# Reading a Nanobody Interface on a SnoaL-like Domain Protein

The target is a SnoaL-like domain-containing protein, and the binder is a nanobody.

Target sequence: MLDRAGYERYLAAFNARDYDGVADFYVDPPRMEFFGIVITTREELKAFYAWLHSCVKETVSIHNFAASDTATAVDAIVRIEALRDLTRDELDAKGATGFFPIRAGEVQEIRQFIFYTTRAGQIEKVECALPPPLAA

Starting binder sequence: DVQLVESGGGVVQPGGSLRLSCVASGYDSIILLMGWYRQAPGKEREKVAHINYLGSTDYADSAKGRFTISRDESKNTVYLQMNSLRPEDTAAYYCRATFWMKGDEYWGQGTLVTVSS

Folding the sequences together gives this model.
């Protein structure tokens, strides 16, 4: 089971930019899809986050949490602060057709339902949905 | 499909006020951020103010204390109230928006603000 304590360790590795530690939470090979980018190797996973975090400061906060032997569900606030411009041309060169262009200093704060399919406490699949905003 | 339409620009004397509006239409996704950039002749486009999905606002140093961004509650419209205008605020003002899972750059066509005595 990927329980609350395990997920907090995952986020701690993420926030420390320990992408080997992040990758250890995934089955090998991983399969993830973000903004048109498909990740199918451990090396691609590490490269994706290294690139993303060169452009943005990303912080994930847990609003609510549930887990079972085969799933972890997180009601999360994802804060993305743009550290530099990320233009349409650079995104296209990267194959990230679904990712929006950002400008330095822009701050996105997005509530997401993140669903992790797990086996033996490792992540097999990640899915996201965008719920309505929280009441003020 | 997506359109951002600015209005409210014009000519005003120093110390005057203007209110800009931007209406977003033609989208089928959630607005993550709306805001304002400006570009004076010969200068790079610069941030003025934005408001994000959760309602948090941010301002460039040049705008703080003089400009206020606000948003229609359930809607696709943002406003920029500009008070105590100075000649250095003269620029084309552009609306910007970003949307969940939409990868294009979205800008309005601009509205001109001229501050002159």

Every structure and outcome below is computed by a model, not measured in an experiment. Residues are numbered sequentially along each chain as shown.

## CDR3 and its hydrophobic neighbours

Does the W100->F, G103->S variant enhance binding of the binder to the target?

Result: No, it is predicted to reduce binding by a large margin, so the starting design remains the best design so far. Both mutations sit in CDR3. In the start, the binder's W100 lies against target I110 and L130, while the backbone of G103 hydrogen-bonds to target R88. With both changed, the model finds no dependable placement, so there are no new contacts to read. One possible factor is that phenylalanine stays aromatic but lacks the polar group on tryptophan's ring. The two mutations came together, so neither can be blamed alone.

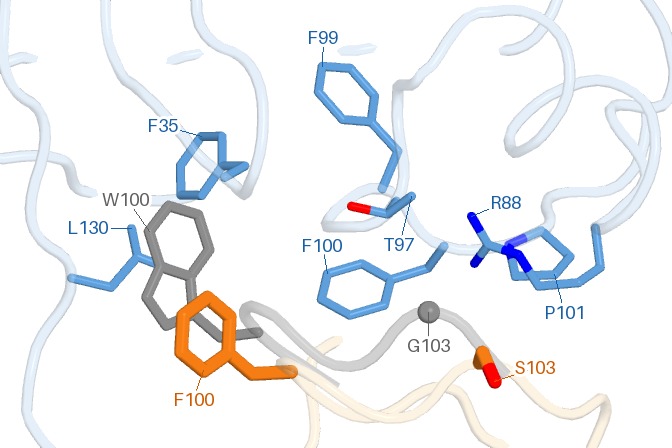
Close-up of W100->F and G103->S, with target residues including F35, R88, T97, F100 and L130; the old side chains are gray, the new ones orange and the target's residues blue. Here and below, any dashes link polar atoms that lie close in one sampled model; the discussion ignores those that don't recur across predictions.

Does combining I30->F with L54->H compromise recognition of the target?

Result: Yes, recognition is predicted to be compromised, and plainly so; neither mutation is kept. The binder's I30, in CDR1, rests on target L130. Its L54, in CDR2, covers target I77 and the neighbouring E109. The variant has no reliable modelled pose. Histidine is more polar than leucine, so it may be a poorer partner for I77, but the bulkier phenylalanine at position 30 could matter just as much.

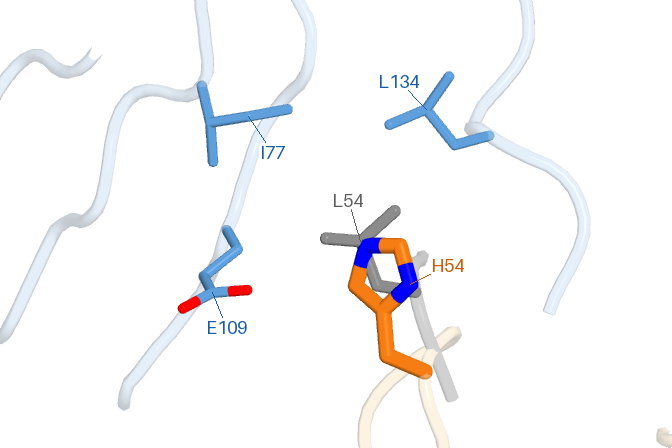
Close-up of L54->H, with target residues I77, E109 and L134.

How does binding shift, if at all, with the L54->V, W100->F variant?

Result: It is predicted to shift downward, and by a lot, so the best design so far is still the start. L54 again loses its modelled place over target I77 and E109, and W100 its place against I110 and L130, with no trustworthy pose to replace them. Valine is shorter than leucine and may not reach as far across the target. W100->F has now appeared in two variants with large predicted losses, yet each time it had a companion, so its own share remains open.

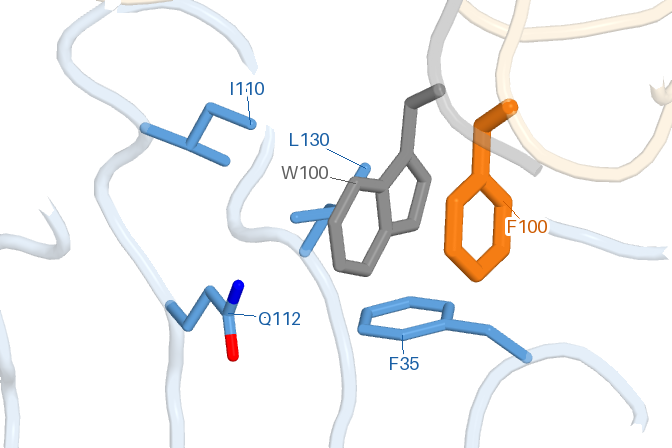
Close-up of W100->F, with target residues F35, I110, Q112 and L130.

## CDR2 along the target's strand

If we swap in the N52->R, Y53->T variant, does the binder hold onto the target any differently?

Result: Yes, it is predicted to lose much of its hold, and both mutations are dropped. These are neighbours in CDR2. The side chain of the binder's N52 hydrogen-bonds to the backbone of target V107 and also to E109; the side chain of Y53 bonds to the backbone of target P131. The variant's pose is unreliable. Arginine is much longer than asparagine and may not fit where N52 makes its two bonds. Its positive charge might have been expected to suit the acidic E109, so charge alone is a poor guide here. The pair does not separate the two effects.

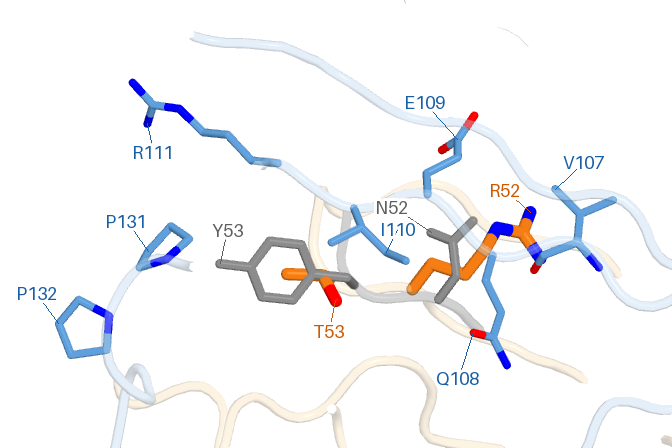
Close-up of N52->R and Y53->T, with target residues including V107, E109, I110 and P131.

If we make H50->Y and T98->G, do we lose affinity?

Result: No, the model predicts a large gain, and both mutations are carried forward. In CDR2, H50 touches target E106; Y50 keeps that contact, and its side chain adds a hydrogen bond to the backbone of target V107. In CDR3, T98 had lain against target F100 and bonded to Q108, whereas G98 only grazes F100. Nearby, the backbone of the binder's G103 gains a hydrogen bond with the backbone of target T97, while R96 no longer rests against target R103. Glycine is the most flexible residue, so it may let CDR3 settle into a better shape. That is an inference, and the pair leaves the credit undivided.

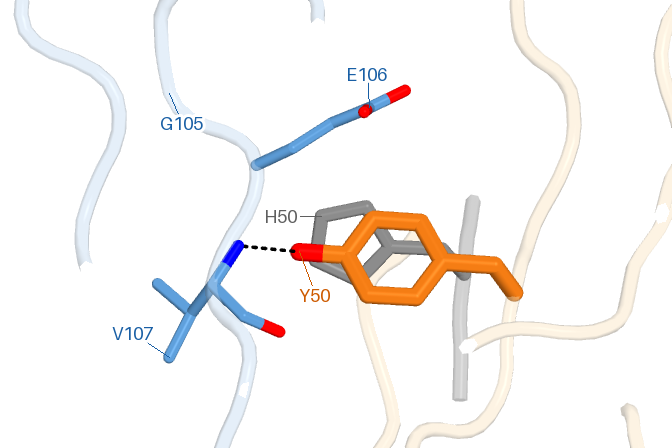
Close-up of H50->Y, with target residues G105, E106 and V107.

Does the S29->D variant retain less affinity for the target than the best design so far?

Result: Yes, it is predicted to retain far less, so S29 stays. This single CDR1 mutation sits where neither serine nor aspartate makes a steady contact with the target. Elsewhere, the binder's N52 loses its hydrogen bond to the backbone of target V107, while W100 gains contact with target F35. The lost bond fits the direction of the change, but the contacts do not explain its size.

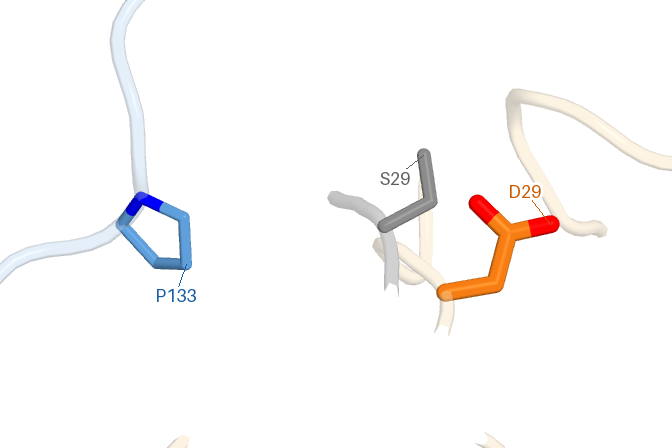
Close-up of S29->D, with target residue P133.

Does the N52->Q, R96->H variant enhance binding of the binder to the target?

Result: No, it is predicted to reduce binding severely, and neither mutation is kept. N52 bonds to the backbone of V107 and to E109 on the target. R96, in CDR3, forms a salt bridge with target E106 and a hydrogen bond to the backbone of P101, despite lying near the like-charged R103. The variant yields no dependable pose. Histidine is shorter than arginine and less reliably charged, so it may be a weaker partner for E106. Glutamine, one carbon longer than asparagine, may also misplace its polar group, and the pair cannot say which matters more.

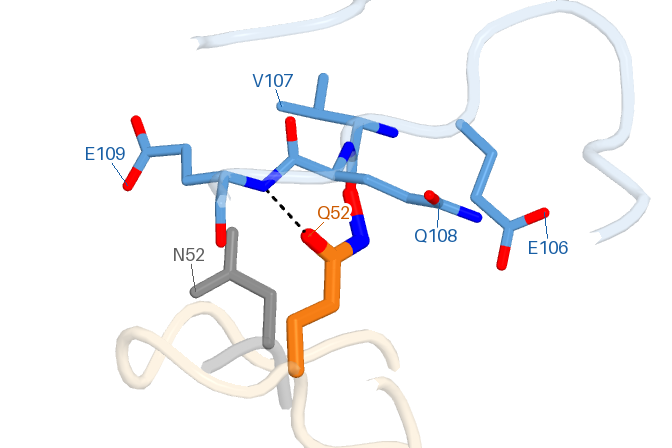
Close-up of N52->Q, with target residues E106, V107, Q108 and E109.

## The rim of CDR1 and the base of CDR3

Does Y27->V with D104->S compromise recognition of the target?

Result: No, recognition is predicted to be about the same, and the best design so far keeps Y27 and D104. The binder's Y27, in CDR1, has no steady contact with the target, and neither does V27. In CDR3, D104 comes only lightly near target R88 and F100, and S104 does likewise. Both positions seem to lie at the margin of the interface, which would explain why such different side chains change so little.

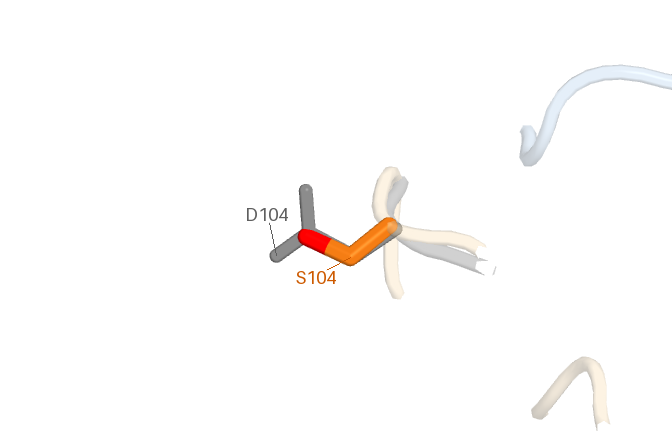
Close-up of D104->S, where no target residue is close enough to be drawn.

How does binding shift, if at all, when Y50->F and G98->I are made together?

Result: It is predicted to shift sharply downward, so Y50 and G98 remain. F50 has no hydroxyl and cannot make the side-chain bond that Y50 makes to the backbone of target V107; it also only brushes E106. I98 does gain contact with target F100, and W100 with F35, while the binder's K47 bonds to the backbone of G105. Against those gains, N52 loses its bond to the backbone of V107, and G103 its backbone bond with T97. More hydrophobic contact evidently does not guarantee a better prediction, though the pair hides which mutation costs more.

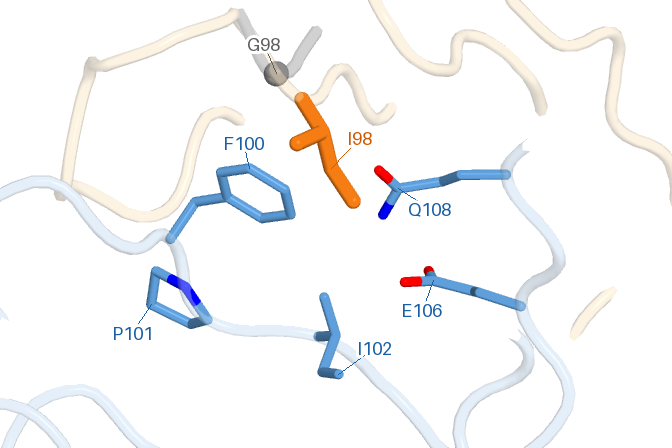
Close-up of G98->I, with target residues F100, P101, I102, E106 and Q108.

## Aromatic and aliphatic contacts around I110

If we swap in the W100->Y variant, does the binder hold onto the target any differently?

Result: Yes, it is predicted to hold on better, and Y100 is carried forward. In the best design so far, W100 in CDR3 touches target L130; Y100 touches both I110 and L130, and the binder's L54 also gains contact with I110. Tyrosine is smaller than tryptophan but still pairs an aromatic ring with a polar group, which may suit this spot. As a single mutation, the change can be credited to position 100.

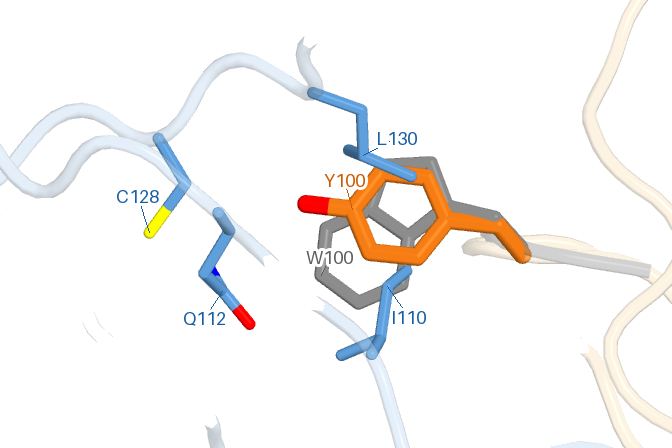
Close-up of W100->Y, with target residues I110, Q112, C128 and L130.

If we make Y50->I and D104->Y, do we lose affinity?

Result: No, affinity is predicted to stay about level, and neither mutation is adopted. I50 keeps contact with target E106 but loses the bond to the backbone of V107. Y104 makes only light contact with target R88, F100 and P101. The Y50 bond may therefore be less essential than it looks, unless Y104 quietly compensates; the pair cannot decide.

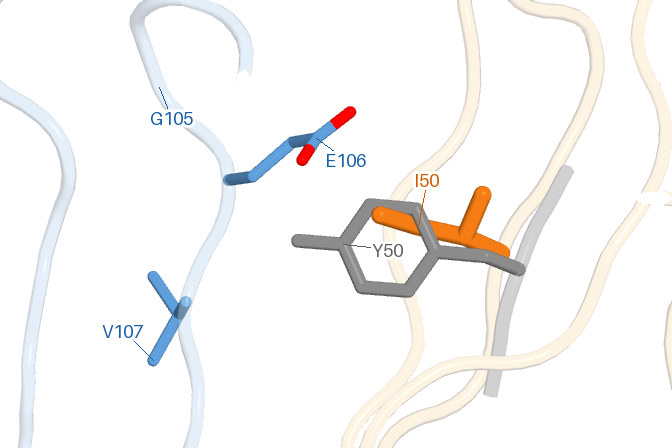
Close-up of Y50->I, with target residues G105, E106 and V107.

Does the L32->I variant retain less affinity for the target than the best design so far?

Result: Yes, it is predicted to retain plainly less, so L32 stays. This CDR1 residue sits against target F100 and I110. I32 keeps both and adds Q108, but the neighbouring L33 gives up its own contact with Q108. Isoleucine is the same size as leucine but branches closer to the backbone, so the likely problem is shape rather than greasiness.

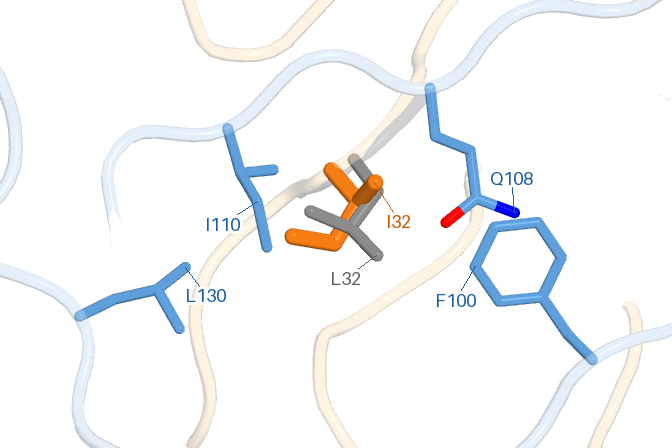
Close-up of L32->I, with target residues F100, Q108, I110 and L130.

Does the Y100->F variant enhance binding of the binder to the target?

Result: No, it is predicted to reduce binding, a plain loss, and Y100 is retained. The mutation removes only a hydroxyl. The binder's F100 keeps target L130, swaps I110 for F35, and the nearby K102 loses its backbone hydrogen bond with the backbone of target F100. The polar group on Y100 seems to help, yet the model shows it making no direct hydrogen bond to the target, so how it helps is unclear.

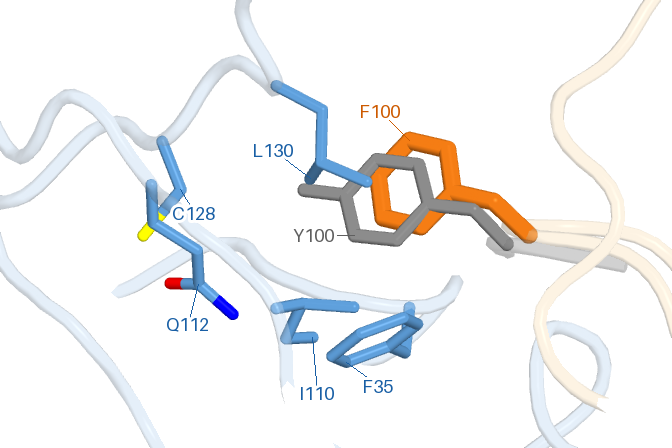
Close-up of Y100->F, with target residues F35, I110, Q112, C128 and L130.

## Position 53 and the CDR3 loop near T97

Does Y53->K with G98->T compromise recognition of the target?

Result: Yes, recognition is predicted to be heavily compromised, and both mutations are rejected. Y53, in CDR2, lies on target I110 and P133, and its side chain bonds to the backbone of P131. G98 only skims target F100, and T98 restores the starting residue there. No reliable pose emerges. Lysine's charge may sit poorly beside I110 and P133, but the return of threonine could also contribute.

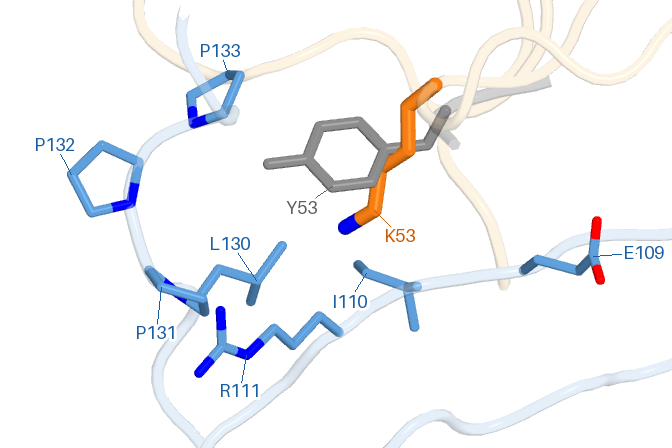
Close-up of Y53->K, laid onto the earlier design's pose, with target residues including E109, I110, P131 and P133.

How does binding shift, if at all, with the Y53->A, G103->P variant?

Result: It is predicted to shift upward, a plain gain, and both mutations are carried forward. A53 gives up the tyrosine's contacts with I110, P133 and the backbone of P131, and only skims target E109. In CDR3, P103 keeps the backbone bond to target R88 and trades the backbone bond with T97 for side-chain contact with it. The binder's M101 also gains contact with target G98. Proline is rigid and may hold the loop in a favourable shape, though the pair does not prove that it supplies the gain.

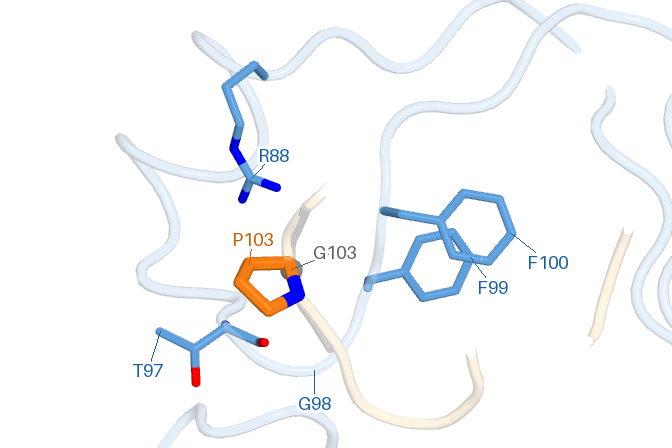
Close-up of G103->P, with target residues R88, T97, G98, F99 and F100.

If we swap in the P103->W variant, does the binder hold onto the target any differently?

Result: Yes, it is predicted to lose its hold badly, so P103 stays. P103 bonds through its backbone to target R88 and rests on T97; W103 has no dependable modelled pose. Tryptophan is far bulkier than proline and may simply not fit here.

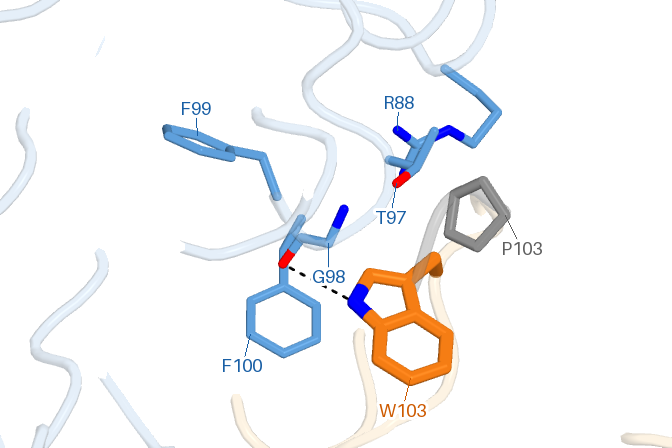
Close-up of P103->W, with target residues R88, T97, G98, F99 and F100.

If we make F99->L in the binder, do we lose affinity?

Result: No, affinity is predicted to stay about the same, and F99 is kept. Both the phenylalanine and the leucine at this CDR3 position only skim target F100. With so little contact to lose, a small effect is unsurprising.

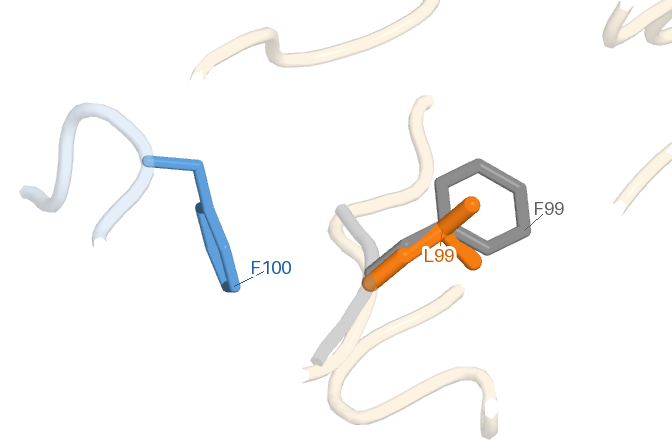
Close-up of F99->L in the binder, with target residue F100.

## The assembled interface

The overall best design carries H50->Y, Y53->A, T98->G, W100->Y and G103->P, and is predicted to bind far better than the start.

Final binder sequence: DVQLVESGGGVVQPGGSLRLSCVASGYDSIILLMGWYRQAPGKEREKVAYINALGSTDYADSAKGRFTISRDESKNTVYLQMNSLRPEDTAAYYCRAGFYMKPDEYWGQGTLVTVSS

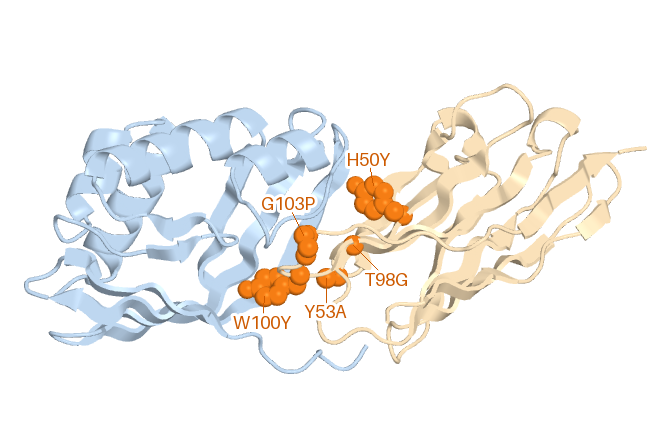
The whole final complex, with the target pale blue, the binder pale orange and the side chains that differ from the start shown as orange spheres.

## What this target wants from a binder

The predictions favor a hydrophobic patch on the binder facing target F100, I110 and L130. I30, L32, L33 and L54 supply it, and at position 32 leucine's shape is preferred over isoleucine's. Position 100 favors tyrosine: it does better than tryptophan, and removing its hydroxyl costs affinity in the model.

Around this patch, polar and charged partners matter. N52 bonds to E109 and the backbone of V107, and both variants that replaced it fared far worse, though always with a second mutation. R96 pairs with target E106, and E105 forms a salt bridge with target R103; keeping those charges is the cautious choice. At position 50, tyrosine is in the best design, but isoleucine held level in a pair, so its hydrogen bond may not be indispensable.

The CDR3 loop appears to favor glycine at 98, where both isoleucine and threonine came with large predicted losses in pairs. Proline at 103 belongs to a successful pair, and tryptophan there is clearly disfavored. Position 53 tolerates a small alanine in that same pair, so its tyrosine contacts look dispensable.

What to avoid, on these predictions, is bulk at 103, aspartate at 29 even though it touches nothing steadily, and the assumption that more contacts mean better binding. Positions 27, 99 and 104 look more forgiving, and changes there are expected to bring little.